Substitutions in a nanobody against a bacterial NAD(P)-dependent dehydrogenase

The target, from the short-subunit alcohol dehydrogenase family: MDVLINSAGIAALAPAEELSLDAWNRTMAVNLSGTFFMSQAVGRHMLAAGRGKIINLASQAASVGLVEHAAYCASKAGVVGLTKVLATEWAGRGVTANCISPTVVLTDLGRKAWAGEKGEAAKREIPVGRFALPREVAGAALFLASGASDMINGADLVVDGGYTIR

The starting nanobody: QVQLQESGGGLVQPGGSLRLSCAASGRFSQIIQMSWFRQAPGKEREFVAVASWTGTSPFYADSVQGRFTVSRDDAKNTVYLQMNSLKPEDTAVYYCAILVLGESGRVQRYWGQGTQVTVSA

Computed backbone of the complex, before any changes:
Amino acid sequence: MDVLINSAGIAALAPAEELSLDAWNRTMAVNLSGTFFMSQAVGRHMLAAGRGKIINLASQAASVGLVEHAAYCASKAGVVGLTKVLATEWAGRGVTANCISPTVVLTDLGRKAWAGEKGEAAKREIPVGRFALPREVAGAALFLASGASDMINGADLVVDGGYTIR
Amino acid sequence: QVQLQESGGGLVQPGGSLRLSCAASGRFSQIIQMSWFRQAPGKEREFVAVASWTGTSPFYADSVQGRFTVSRDDAKNTVYLQMNSLKPEDTAVYYCAILVLGESGRVQRYWGQGTQVTVSA
Repeated sequence: MDVLINSAGIAALAPAEELSLDAWNRTMAVNLSGTFFMSQAVGRHMLAAGRGKIINLASQAASVGLVEHAAYCASKAGVVGLTKVLATEWAGRGVTANCISPTVVLTDLGRKAWAGEKGEAAKREIPVGRFALPREVAGAALFLASGASDMINGADLVVDGGYTIR
Repeated sequence: QVQLQESGGGLVQPGGSLRLSCAASGRFSQIIQMSWFRQAPGKEREFVAVASWTGTSPFYADSVQGRFTVSRDDAKNTVYLQMNSLKPEDTAVYYCAILVLGESGRVQRYWGQGTQVTVSA
């Protein structure tokens, strides 16, 4: 099965007025340019084969403003936008492209970044009342990688416990 | 001002193994993507494998899936291609390619000079 999953993501947090040019450039290069050019290189192969599925990890940050996340939010919104272009241009040649937009995911880094009251406050803003587990995001990716999702194209599958609907 | 040093090519019998490496040096802010391509005589350059960045799984061309493994060592700015169960049709010049964020903020792709892999009985 020809499946590409792009999960690259870094965040450089700063108040918007203090975000450095370097932090902006690095965030955009890794999260957005990296996702696009990985999709391009692999997508050329998928188009030649006439089949493929591209799954790009966006974020709740693609649809809501998070304090101190200016570059991250911009980059993840860009991932949603570029995924729609890939979906539109490539579907007639057997390649689909979709996003997953999770809330905070409890990786080792996520646990450290959201420890304490900051994390507890963030959980209270999520209707389900907790952060996502890595396996819950992997499950969404598995579905989008399967034939069951062949008519899903250009979509953003939200895995955020209801955070972004309120 | 990025330089790529490829190594590890050579002559091998069918069924054999080779390990290619490609080290990047020079001035850049960030390496984003590291990949391998190959070009057989009289053919166009074709995709072989791309190493992941930050938790992304690597991806392989169908013709090498299960036989080749790509990996990277970010501390050394180096990408590797372990090639097992080599076949005569794997004979080609192998090129590494990297995508970098330059210090100026521009994203650019660089290619190595290539290393010859020959698989013959």

Numbering runs sequentially along each chain and follows no antibody scheme. The site on the target combines a helical surface, from Asn25 to Met46, with the strand and loop residues from Asp2 to Ile10 and the loop residue Arg51. It is largely nonpolar, with charged groups such as Arg26 among the hydrophobic ones. All structures and outcomes here come from a computational model, so they are plausible predictions that no experiment has verified.

Step 1. The nanobody takes methionine in place of Gln33, a CDR1 residue that lies against the target's Met38. The result is a predicted gain, and this becomes the running best. Met33 keeps that contact and also reaches the target's Phe37, although the binder's Phe59 loses touch with the target's His45. A flexible nonpolar side chain probably suits this greasy patch better than an amide does.

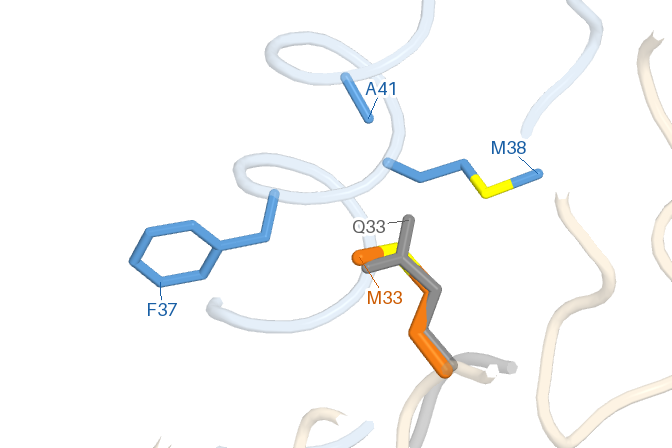
Methionine in place of Gln33 near the target's Phe37, Met38 and Ala41, with the old side chain gray, the new one orange and target residues blue. Here and below, any dashes link polar atoms that lie close in one sampled model; only those that persist from model to model count as bonds in the text.

Step 2. Aspartate goes in place of Ser29 and tyrosine in place of Gln30, both in CDR1, with histidine in place of Arg109 in CDR3. On the target, Ser29 makes a backbone hydrogen bond to Arg26, Gln30 touches Val30, and Arg109 sits near the like-charged Arg44. The variant ranks lower and is dropped. Asp29 forms a salt bridge with Arg26, Tyr30 meets Arg26 and Val30, and His109 has no lasting contact. The binder's Thr54 leaves the target's Ala8, but the other changes look helpful and the cause is unclear.

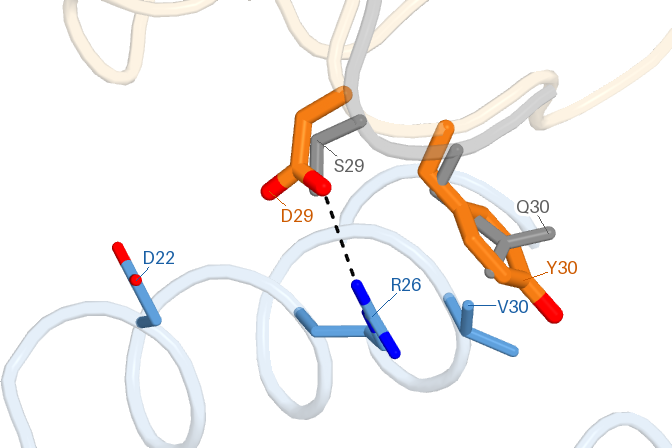
Aspartate in place of Ser29 and tyrosine in place of Gln30, with the target's Asp22, Arg26 and Val30.

Step 3. Aspartate is tried in place of the binder's Gln30, which rests against the target's Val30. This is computed to be favorable and is carried forward. Asp30 lies along the target's Arg26 and forms a salt bridge with it, while the binder's Val107 picks up the target's Ala29. Pairing a carboxylate with the exposed arginine is a likely source of the benefit.

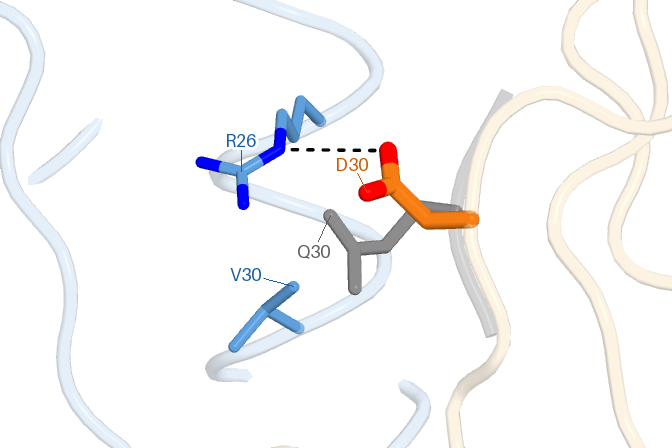
Aspartate in place of Gln30, beside the target's Arg26 and Val30.

Step 4. This step combines glycine in place of Ser52 in CDR2 with glutamate in place of Gln108 in CDR3. Ser52 contacts the target's Met38, while Gln108 has no regular partner. The pair is predicted to improve binding, and both stay. Gly52 only grazes Met38, and Glu108 remains unengaged. Nearby, the binder's Trp53 gains the target's Ile10 and Arg26, and Ile32 gains the target's Val30, while the binder's Thr54 loses Val30 and Thr56 loses a hydrogen bond to the backbone of the target's Ser7. Glycine may let CDR2 settle differently, though neither substitution is tested alone.

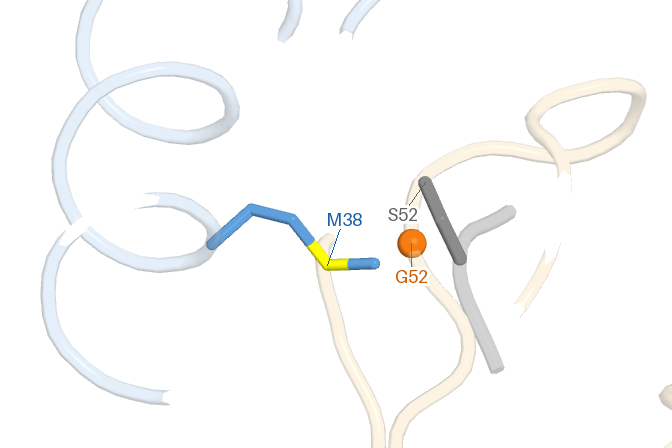
Glycine in place of Ser52, next to the target's Met38.

Step 5. The binder receives glycine in place of Ala51, methionine in place of Phe59 and arginine in place of Leu101. Ala51 skims the target's Met38, Phe59 in CDR2 nestles among the target's Met1, Leu4, Val42, His45 and Met46, and Leu101 in CDR3 covers the target's Arg26 and Ala29. A large predicted loss rules the variant out, and the model cannot place it reliably. Removing the ring could be responsible, as could bringing a positive charge near Arg26 or loosening the backbone.

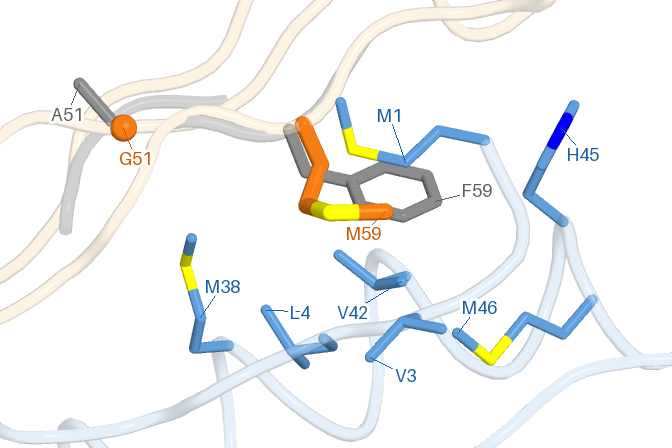
Methionine in place of Phe59 and glycine in place of Ala51, overlaid on the earlier design's pose, with target residues including Leu4, Met38, Val42 and Met46.

Step 6. Leucine goes in place of both Phe59 and Val107 of the binder. Phe59 occupies the patch around the target's Leu4, Val42 and Met46, and Val107 in CDR3 touches the target's Ala29. The combination is expected to reduce affinity sharply and is discarded. With no trustworthy binding arrangement there are no new contacts to read, but leucine may be a poor match for the space that the flat ring fills.

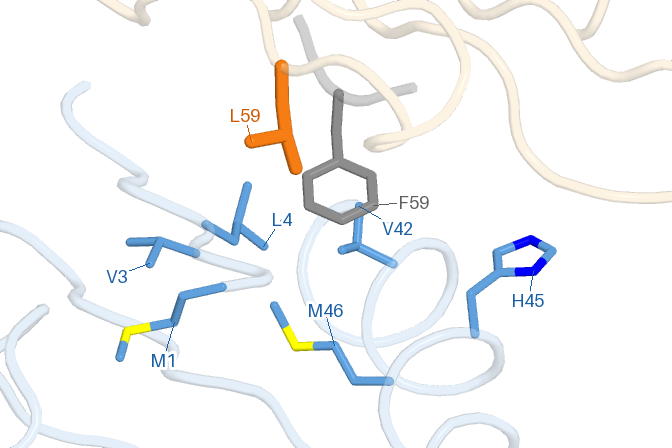
Leucine in place of Phe59, with the target's Met1, Val3, Leu4, Val42, His45 and Met46.

Step 7. Tyrosine in place of Phe59 comes with two CDR3 substitutions, alanine in place of Gly105 and lysine in place of Arg106. Phe59 sits in the same patch, Gly105 brushes the target's Asn25, and Arg106 makes no persistent contact. This design ranks higher and takes over as the running best. Tyr59 trades the target's Met1 for Val3 and keeps its other neighbors, Ala105 rests on Asn25, and Lys106 stays free. The binder's Thr56 gains the target's Ala8 as Val107 loses the target's Ala29. Keeping a ring seems to preserve the packing, but the credit cannot be divided.

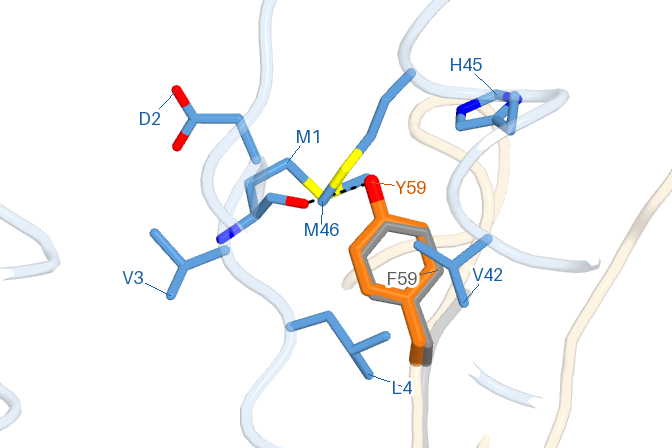
Tyrosine in place of Phe59, among target residues including Val3, Leu4, Val42, His45 and Met46.

Step 8. Next is arginine in place of the binder's Tyr59, whose ring contacts the target's Val3, Leu4, Val42, His45 and Met46. The substitution is computed to be highly unfavorable, so tyrosine stays. No dependable model of the complex emerges. Burying a charge among mostly nonpolar side chains is probably costly, on top of losing the ring.

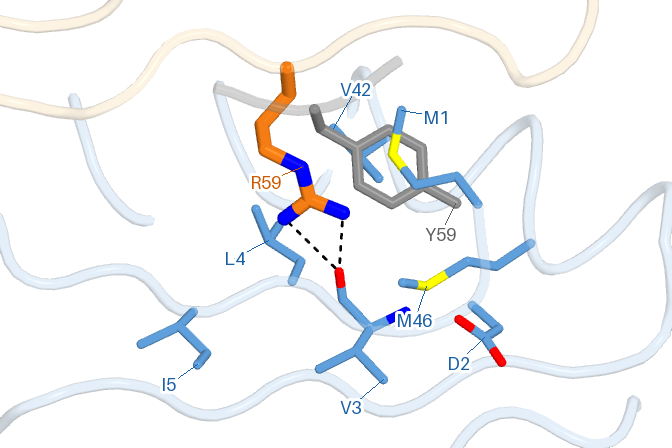
Arginine in place of Tyr59, with target residues including Asp2, Leu4, Val42 and Met46.

Step 9. The binder gets tyrosine in place of Trp53 and valine in place of Arg109. Trp53 in CDR2 spans the target's Ala8, Ile10, Arg26 and Val30, and Arg109 lies near the target's Arg44. Together they are predicted to impair binding severely, and neither is kept. The docking becomes too uncertain to interpret. A hydroxyl may be unwelcome on this largely nonpolar surface, or Val109 may disturb CDR3.

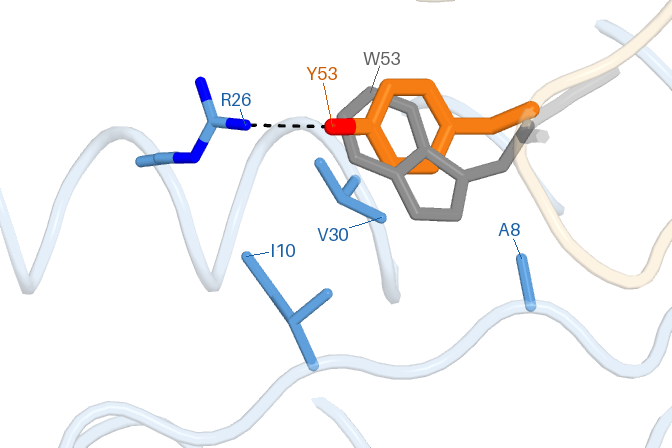
Tyrosine in place of Trp53, near the target's Ala8, Ile10, Arg26 and Val30.

Step 10. Serine goes in place of the binder's Asp30, the salt bridge partner of the target's Arg26. The variant ranks far lower, and aspartate remains. Ser30 holds no consistent contact. Elsewhere the binder's Ile32, Thr56 and Tyr59 lose the target's Val30, Ala8 and Val3 respectively, despite new contacts from Gly55 to the target's Ser7 and from Leu101 to its Asn25. Serine seems to offer neither the charge nor the nonpolar surface to engage Arg26.

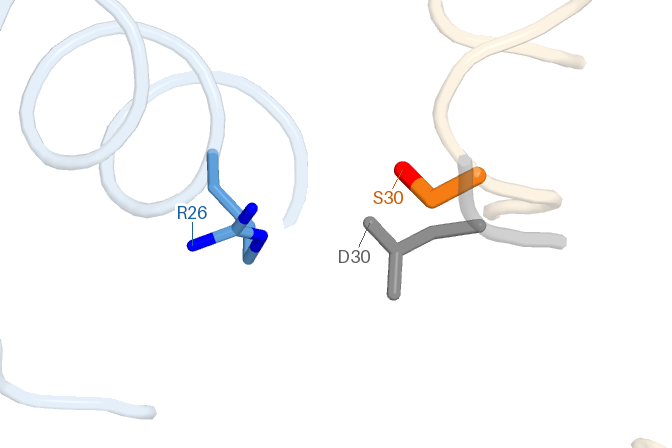
Serine in place of Asp30, shown with the target's Arg26.

Step 11. Threonine in place of Pro58 in CDR2 is joined by two reversions, phenylalanine in place of Tyr59 and glycine in place of Ala105. Pro58 has no stable contact, Tyr59 fills the patch around the target's Leu4 and Val42, and Ala105 touches the target's Asn25. The set is expected to enhance affinity and is adopted. Thr58 lightly meets Leu4, Phe59 adds the target's Asp2, and Gly105 eases off Asn25. The binder's Ser57 now hydrogen bonds to the backbone of the target's Ile5, and Val107 regains the target's Ala29, while Thr56 loses its Ala8 contact. Removing proline may help CDR2 align with the target's strand, though this is not isolated.

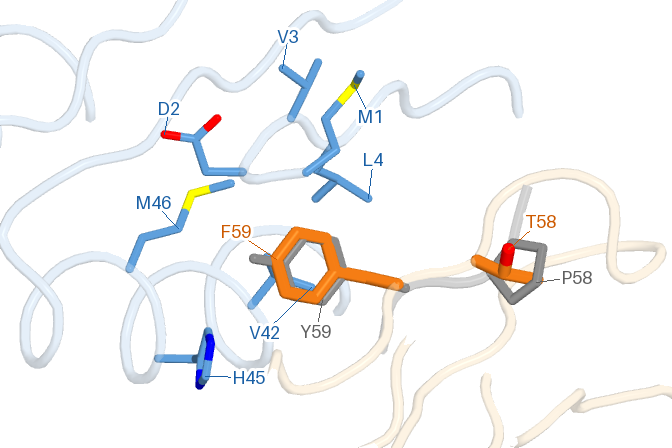
Phenylalanine in place of Tyr59 and threonine in place of Pro58, with target residues including Asp2, Val3, Leu4, Val42 and Met46.

Step 12. Methionine is tried in place of Val50, a CDR2 residue in contact with the target's Met38. The outcome is a predicted loss, so valine is retained. Met50 extends beyond Met38 to the target's Ala41 and Val42. Wider contact is not automatically better, and the longer chain may crowd a space that valine already fits.

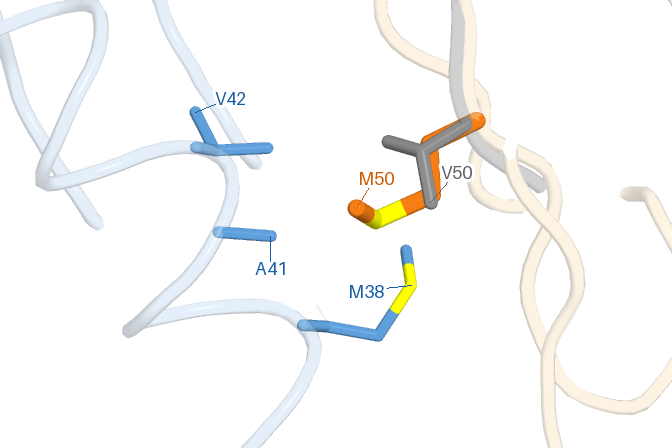
Methionine in place of Val50, against the target's Met38, Ala41 and Val42.

Step 13. Tyrosine goes in place of the binder's Asp30, which pairs with the target's Arg26. This is computed to be strongly unfavorable and is set aside. Tyr30 touches the target's Arg26 and Val30 without a salt bridge, while the binder's Ile32 loses Val30 and Phe59 loses the target's Asp2. The bulky ring may shift the nanobody on the site.

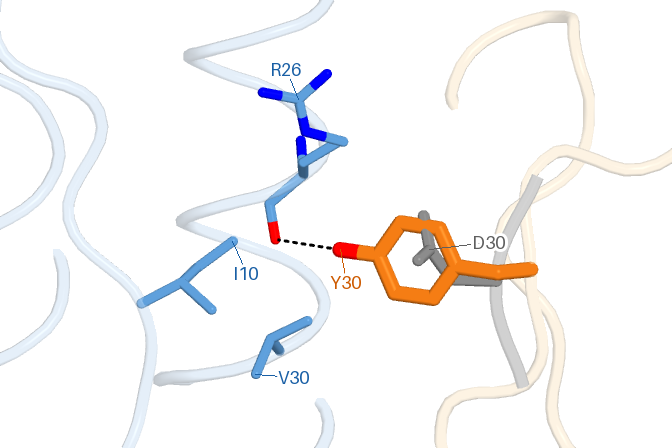
Tyrosine in place of Asp30, near the target's Ile10, Arg26 and Val30.

Step 14. This variant has leucine in place of Phe59, phenylalanine in place of Leu101 and asparagine in place of Gly105. On the target, Phe59 covers Asp2, Val3, Leu4, Val42, His45 and Met46, Leu101 meets Arg26 and Ala29, and Gly105 just reaches Asn25. Predicted affinity drops steeply, and the running best stands. The model finds no convincing placement. Loss of the ring at 59 is a recurring suspect, though the larger CDR3 side chains could contribute.

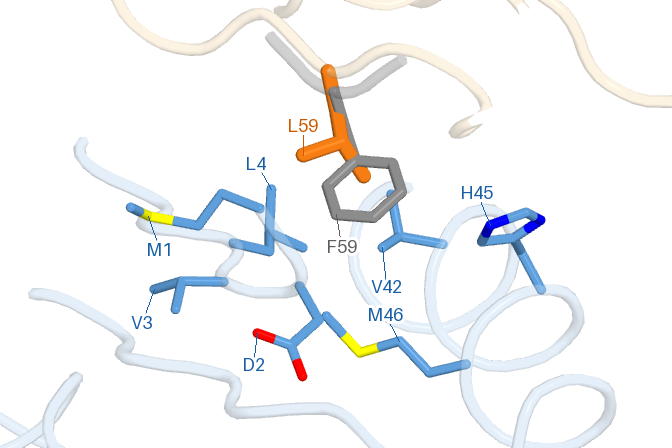
Leucine in place of Phe59, overlaid on the earlier design's pose, with target residues including Val3, Leu4, Val42 and Met46.

Step 15. Leucine is put in place of the binder's Asp30, again the residue paired with the target's Arg26. It ranks about level, and aspartate is kept. Leu30 lies against the target's Arg26 and Val30. The binder's Ser29 hydrogen bonds to Arg26 and Leu101 reaches the target's Asn25, while Ile32 and Val107 lose the target's Val30 and Ala29. Nonpolar packing and those hydrogen bonds apparently make up for the salt bridge. Tyrosine touches the same two residues, so the contacts alone do not explain why it fares so much worse.

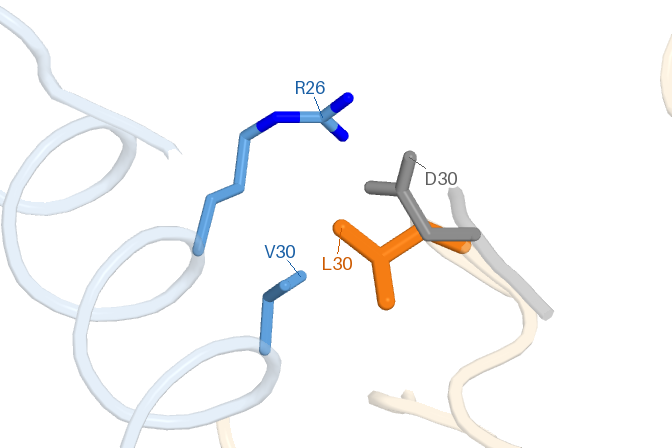
Leucine in place of Asp30, beside the target's Arg26 and Val30.

Step 16. Leucine in place of the binder's Phe59 is now tested alone, where the ring bridges the target's Asp2 to Leu4 segment and the helix bearing Val42, His45 and Met46. It is predicted to impair binding greatly and is rejected. Leu59 retains only Val42. The binder's Ile32 also loses the target's Val30, and Arg109 comes near the like-charged Arg44 of the target. Hydrophobicity alone seems insufficient without the ring's breadth, which could also account for steps 6 and 14.

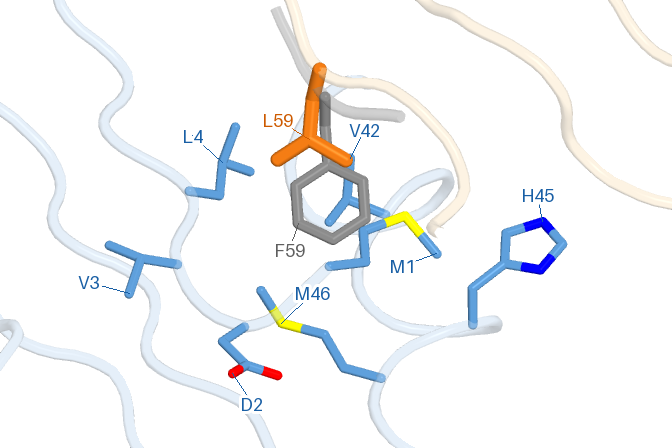
Leucine in place of Phe59, with the target's Asp2, Val3, Leu4, Val42, His45 and Met46.

Step 17. Leucine goes in place of the binder's Val107, which touches the target's Ala29. Predicted affinity is essentially unchanged, and valine stays. Leu107 contacts the target's Phe37 instead, apparently exchanging one nonpolar contact for a comparable one. That points further to position 59 as the problem in step 6.

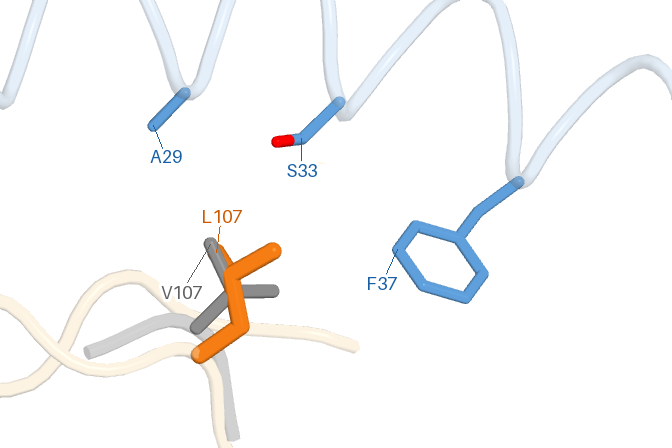
Leucine in place of Val107, near the target's Ala29, Ser33 and Phe37.

Step 18. The binder takes phenylalanine in place of Trp53, which reaches the target's Ala8, Ile10, Arg26 and Val30. The substitution is computed to be roughly neutral, leaving tryptophan in place. Phe53 keeps only Val30, so the indole's extra reach seems to add little. A smaller ring alone is therefore unlikely to explain step 9, where the hydroxyl or Val109 remains possible.

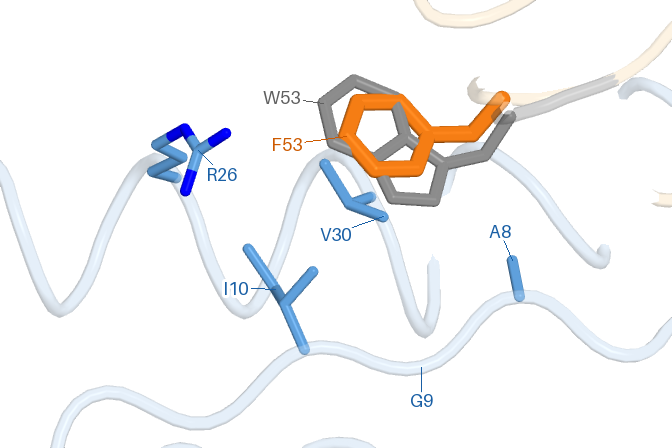
Phenylalanine in place of Trp53, with the target's Ala8, Gly9, Ile10, Arg26 and Val30.

The best design overall is the one from step 11. It ranks far higher than the start, its interface is modeled with confidence, and it carries Asp30, Met33, Gly52, Thr58, Lys106 and Glu108.

Its sequence: QVQLQESGGGLVQPGGSLRLSCAASGRFSDIIMMSWFRQAPGKEREFVAVAGWTGTSTFYADSVQGRFTVSRDDAKNTVYLQMNSLKPEDTAVYYCAILVLGESGKVERYWGQGTQVTVSA

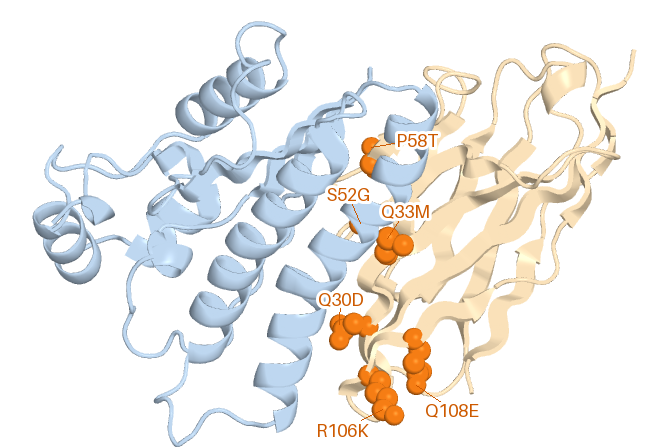
The whole final complex, with the target pale blue, the binder pale orange and the side chains that differ from the start as orange spheres.

The predictions most clearly favor an aromatic ring at binder position 59, phenylalanine or tyrosine, in the patch formed by the target's Val3, Leu4, Val42, His45 and Met46. Facing the target's Arg26, they favor aspartate at binder position 30, with leucine about as good. The target's Phe37 and Met38 suit nonpolar partners of the right size: methionine at 33 and the compact valine at 50. Binder position 53 accepts tryptophan or phenylalanine against the target's Val30, and 107 accepts valine or leucine.

The modeled interface also draws on the binder's Ile32, Leu99 and Leu101 along the helices, hydrogen bonds from Thr56 and Ser57 to the target's Ser7 and Ile5, framework Phe47 against the target's His45, and a salt bridge from framework Asp62 to the target's Arg51. None of these is tested alone, and Gly52, Thr58, Lys106 and Glu108 are supported only in combination. On these predictions, the things to avoid in the binder are leucine or arginine at 59, serine or tyrosine at 30, and methionine at 50.